User: Which surface does this nanobody cover on its target, an Sm domain-containing protein from Candidatus Lokiarchaeota?

Target: MSNQNNRNKNPLNILQAAQNSQILLRLKDGTEYRGLLKEIDAYMNMILENCTELMEGSPVAKYSEIFIRGNNLLFIKPDASQIM

Starting nanobody: EVQLVESGGGLVQPGGSLRLSCAASGFSFSDVIVIHWVRRAPGKGEELVARILLIFGTTYYADSVKGRFTISADISKNTAYLQMNSLRVEDTAVYYCARQLLGDVTVMSPEYADHWGQGTLVTVSS

Advisor: It covers mainly beta strands, including target residues E39 to D41, N45 to I47 and E65 to I68, and extends to R69 in a loop and N72 in a helix. Numbering runs sequentially along each chain, without an antibody scheme. All structures and outcomes here are computed, and none has experimental support. Each round compares a substitution with the baseline, the best design so far.

User: I33L would impair recognition of the target. True?

Advisor: Not true; recognition is predicted to improve, and I33L joins the baseline. Neither isoleucine nor leucine at this binder position in CDR1 keeps a consistent contact with the target in this round, so the contacts leave the gain unexplained.

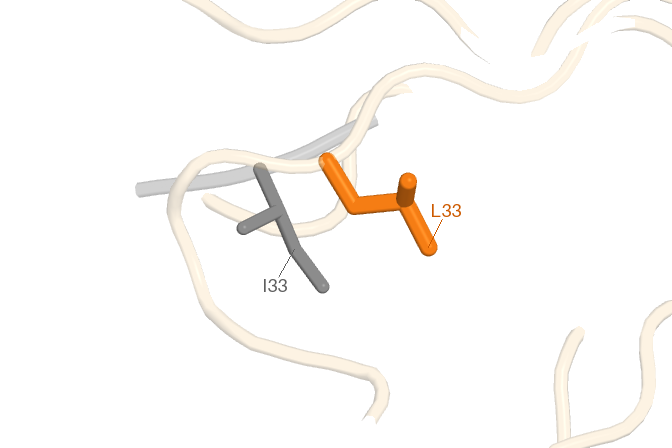
I33L, with no target residue near enough to draw; close-ups show the old side chain in gray, the new one in orange and any target residues in blue. Only one of the repeated predictions is pictured each time, with dashes for its possible hydrogen bonds; the discussion ignores those that don't recur across predictions.

User: Is G103W likely to make the binder stickier?

Advisor: No, it is predicted to be less sticky, so glycine stays. Either residue at this CDR3 position only grazes target F67 and R69. Nearby, binder L102 gains packing against target R69, while D104 loses its hydrogen bond to target N72 and V105 leaves target Y33. Tryptophan may disturb a loop shape that glycine allows.

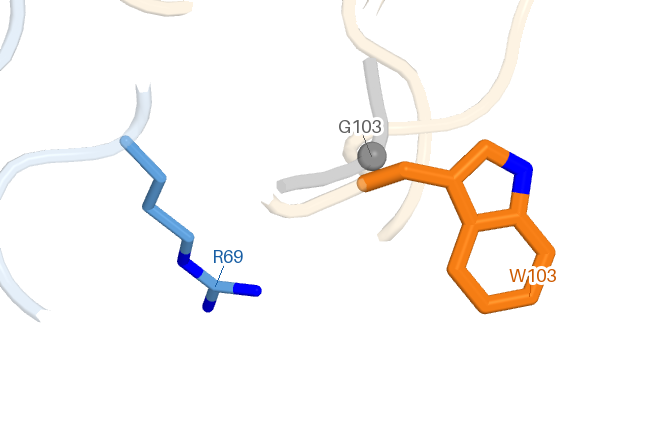
G103W beside target R69.

User: Categorise D104G: affinity-enhancing, affinity-reducing or affinity-neutral.

Advisor: Affinity-neutral in the predictions, and the baseline keeps D104. This CDR3 aspartate forms a backbone hydrogen bond with target R69, and both touches and hydrogen-bonds to target N72. Glycine bonds to both through its backbone, which may be why the side chain is dispensable.

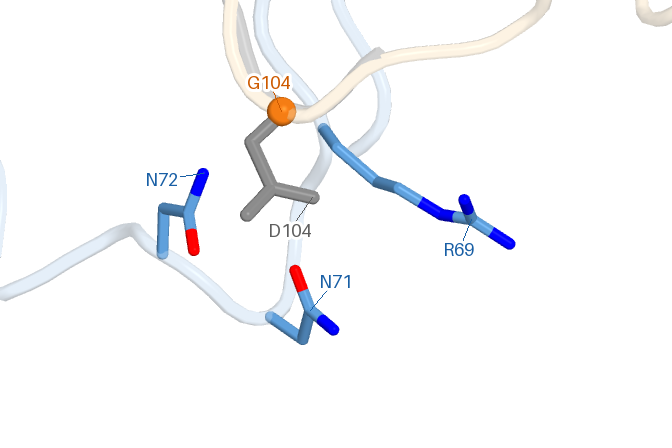
D104G with target R69, N71 and N72.

User: Does T106W compromise recognition?

Advisor: Yes, predicted recognition is severely compromised, so threonine stays. T106 in CDR3 rests against target F67 and pairs with it backbone to backbone, as neighboring beta strands do. With tryptophan, the binder cannot be placed reliably. The large ring plausibly obstructs that close pairing, though there are no dependable new contacts to confirm it.

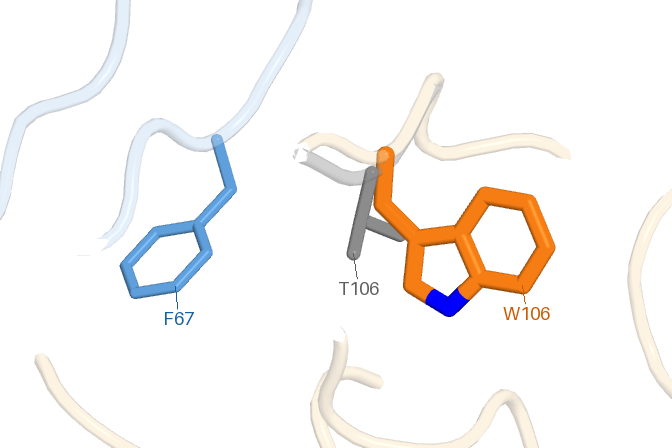
T106W beside target F67.

User: I55N would impair recognition. True?

Advisor: True, recognition is expected to suffer, and I55 is kept. In CDR2, isoleucine lies against target N45 and F67. Asparagine gives up both and merely brushes target D41, while neighboring binder F56 loses target M46. A polar amide seems a poor replacement for a hydrocarbon beside the target's aromatic ring.

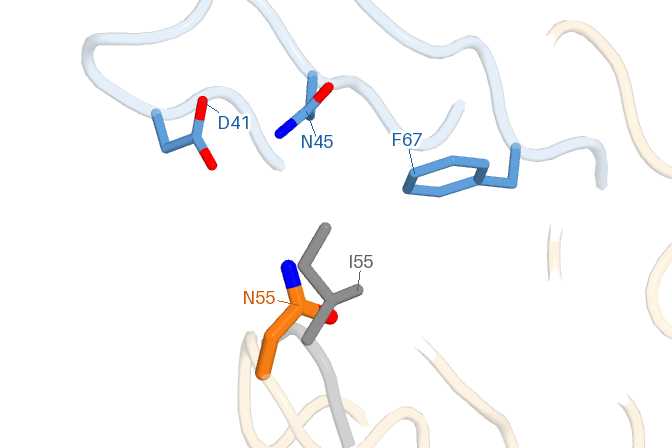
I55N with target D41, N45 and F67.

User: Is T59Q likely to make the binder stickier?

Advisor: No, predicted binding is about the same, so the baseline stands. Neither threonine nor glutamine at this CDR2 position makes lasting contact with the target, which probably explains the indifference.

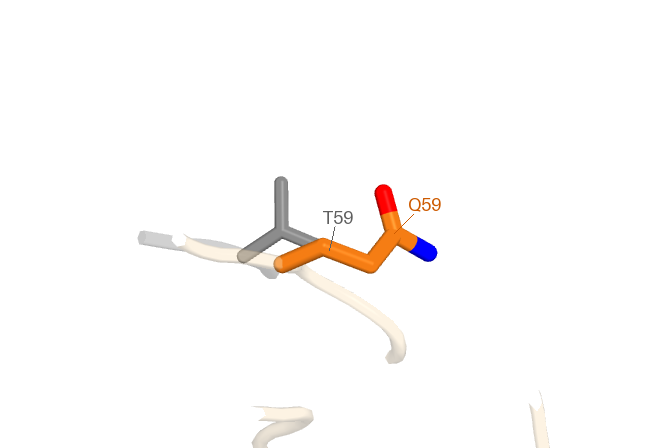
T59Q, with no target residue close enough to show.

User: How would you categorise the effect of F56Y on affinity?

Advisor: Affinity-reducing, as modelled, so phenylalanine remains. F56 in CDR2 spreads across target E39, I40, D41, N45, M46, I47 and F67. Tyrosine gains a hydrogen bond to target D41 but packs only there, and binder I55 loses its hold on target N45 and F67. Accommodating the hydroxyl appears to displace the ring, trading broad packing for a local polar contact.

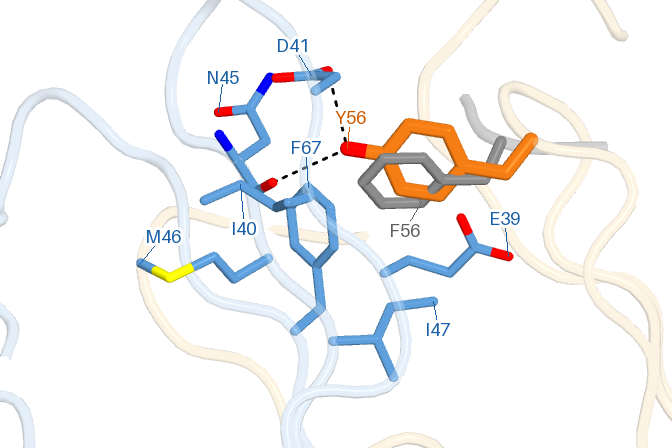
F56Y among target E39 to D41, N45 to I47 and F67.

User: Does M108K compromise recognition?

Advisor: Yes, the predicted loss is large, and lysine is not adopted. M108 in CDR3 packs against target I47, E65 and F67 and hydrogen-bonds to the E65 backbone. Lysine keeps all of this except F67 and adds a salt bridge to E65. Elsewhere, binder L102 gains packing on target R69, but F56 loses target M46 and D104 loses its bond to target N72. The salt bridge may not repay the cost of stripping water from a charge beside hydrophobic residues.

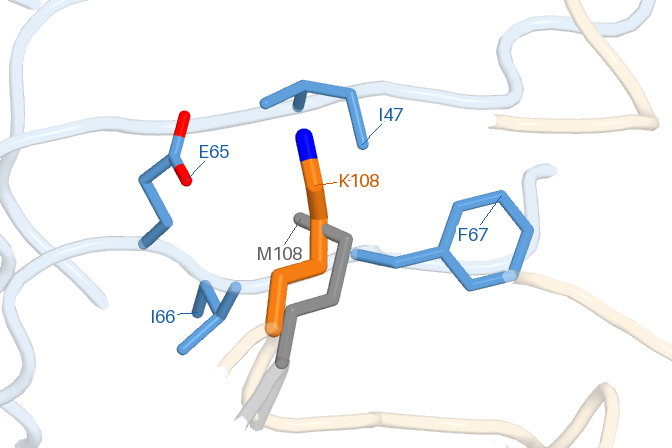
M108K with target I47, E65, I66 and F67.

User: F29L would impair recognition. True?

Advisor: Not true; predicted recognition holds steady, and the baseline is unchanged. Neither residue at this CDR1 position consistently reaches the target. Binder F56 does lose target M46, D104 its bond to target N72, and V105 its contact with target Y33. Since those losses carry no clear penalty here, they are weak explanations on their own in other rounds.

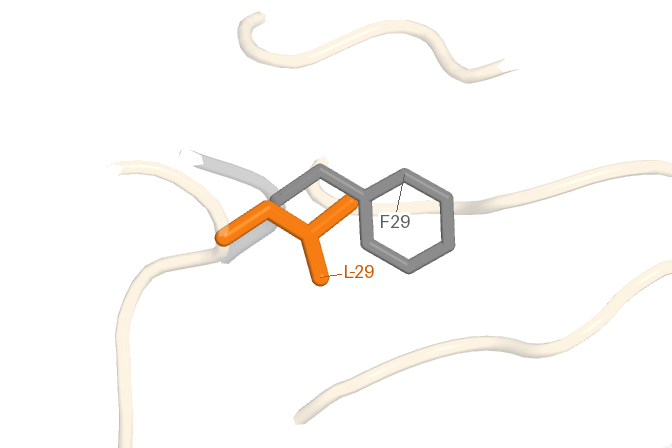
F29L, with no target residue within drawing range.

User: Is G103D likely to make the binder stickier?

Advisor: No, weaker binding is predicted, so G103 stays. Aspartate, like glycine, only skims target F67 and R69, and the contacts do not explain the drop. With both tryptophan and aspartate disfavored, CDR3 may need glycine's backbone freedom or small size here.

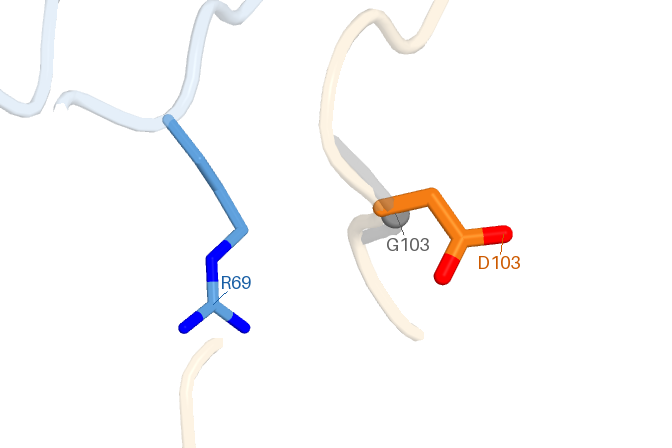
G103D beside target R69.

User: Is L102D affinity-enhancing, affinity-reducing or affinity-neutral?

Advisor: Strongly affinity-reducing in the predictions, so leucine is retained. L102 in CDR3 leans on target F67 and hydrogen-bonds through its backbone to target R69. Aspartate exchanges both contacts for a salt bridge with R69. Nonpolar cover for F67, together with that backbone bond, seems worth much more than the charge pair.

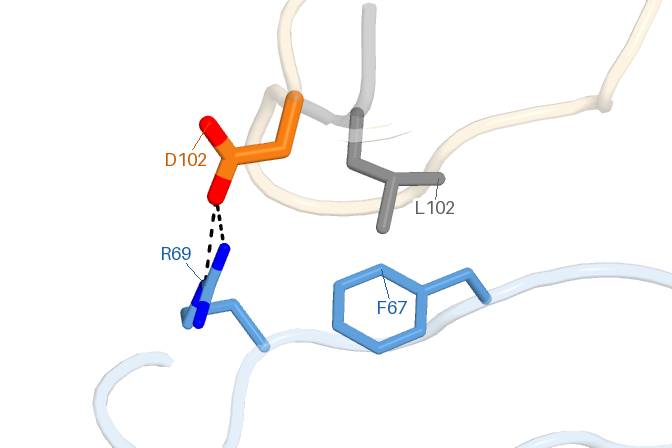
L102D with target F67 and R69.

User: Does F56W compromise recognition?

Advisor: Yes, modelled recognition falls sharply, and F56 stays. Tryptophan loses target I40 but still reaches target E39, D41, N45, M46, I47 and F67. So small a change in contacts hardly accounts for so large a drop. Together with tyrosine, it suggests a site that fits phenylalanine closely and resists a larger or more polar ring.

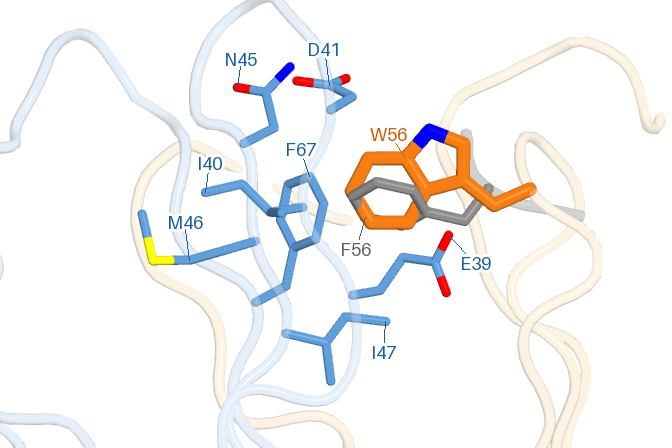
F56W among target E39 to D41, N45 to I47 and F67.

User: L102W would impair recognition. True?

Advisor: True, the prediction is for poorer recognition, so L102 remains. Tryptophan still touches target F67 but lacks leucine's backbone bond to target R69. Binder F56 also loses target M46, and V105 loses target Y33. Keeping F67 covered may be why this costs less than aspartate, while the extra bulk may shift the backbone.

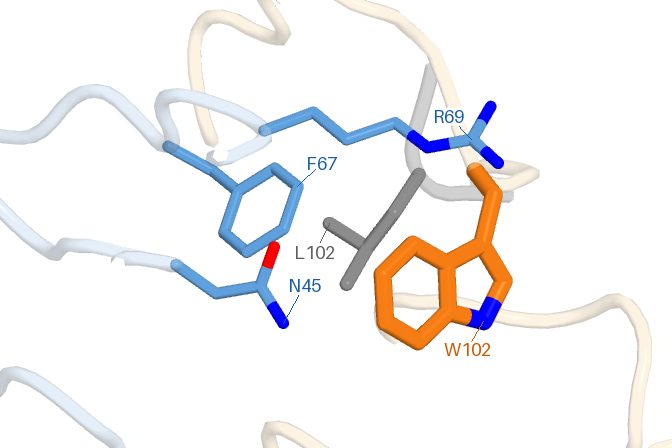
L102W with target N45, F67 and R69.

User: Is V105W likely to make the binder stickier?

Advisor: No, it is expected to be far less sticky, and valine stays. V105 in CDR3 sits against target Y33 and I66. Tryptophan retains only I66, and binder D104 loses its hydrogen bond to target N72. The space probably suits a compact side chain better than a double ring.

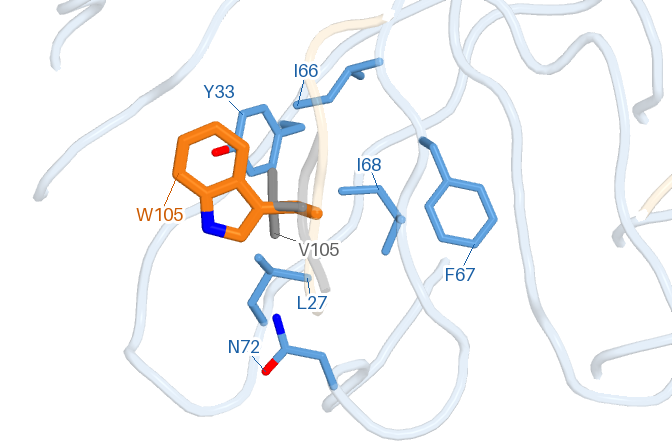
V105W with target L27, Y33, I66, F67, I68 and N72.

User: Categorise V105Y by its effect on affinity.

Advisor: Affinity-reducing by a wide predicted margin, so the baseline holds. Tyrosine keeps target I66, leaves target Y33 and reaches target L27 and I68. New hydrophobic neighbors do not guarantee a better fit: both aromatics fare badly here, perhaps because their bulk strains the adjoining backbone pairing.

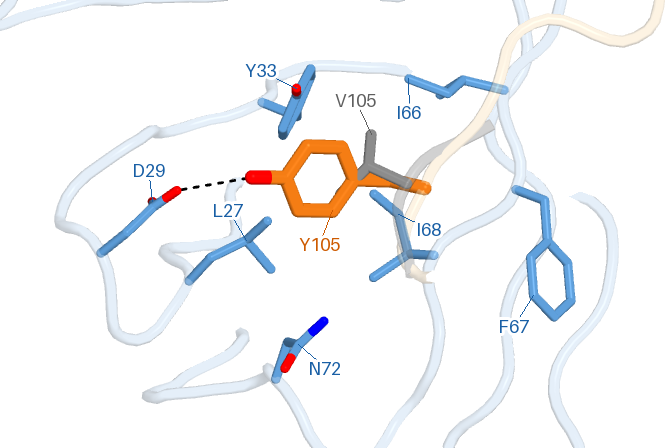
V105Y with target residues including L27, Y33, I66 and I68.

User: Does M108V compromise recognition?

Advisor: No, predicted recognition improves, and M108V enters the baseline. Valine preserves the backbone bond and packing with target E65 but gives up methionine's contacts with target I47 and F67, while binder V105 loses target Y33. The contacts do not explain the gain. One possibility is that valine, branched close to the backbone and common in beta strands, steadies the pairing better than flexible methionine or lysine. It also suggests that losing F67 was not lysine's main problem.

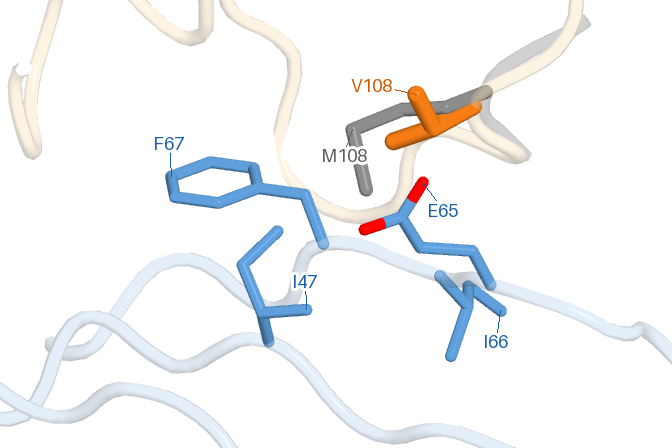
M108V with target I47, E65, I66 and F67.

User: Which design ranks best overall?

Advisor: I33L+M108V, whose predicted interface is confident and ranks far above the start. In this complex, binder L33 does touch target F67.

Its sequence is: EVQLVESGGGLVQPGGSLRLSCAASGFSFSDVLVIHWVRRAPGKGEELVARILLIFGTTYYADSVKGRFTISADISKNTAYLQMNSLRVEDTAVYYCARQLLGDVTVVSPEYADHWGQGTLVTVSS

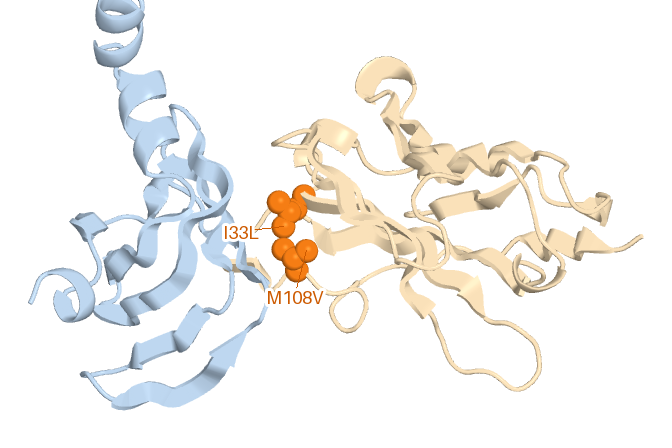
The whole final complex, with the target in pale blue, the binder in pale orange and the I33L+M108V side chains as orange spheres.

User: What does this target want from a binder?

Advisor: The predictions favor a CDR3 that runs along the target strand, with binder positions 104, 106 and 108 making backbone hydrogen bonds to target R69, F67 and E65, respectively. Compact side chains suit this stretch: glycine at 103, valine at 105, threonine at 106 and valine at 108, while 104 accepts aspartate or glycine.

They also favor aliphatic cover around target F67 from binder L33, I55 and L102, and phenylalanine at binder 56 across target E39 to D41 and N45 to I47. Binder R51 forms a salt bridge with target E65, L53 meets target I47, and V107 meets target Y63 and I66, though no round tests those positions.

The predictions argue against large aromatics at binder 102, 103, 105 and 106, tyrosine or tryptophan at 56, aspartate at 103 and asparagine at 55. They also disfavor replacing the hydrophobic residue at 102 or 108 with a charged one, even when a salt bridge forms.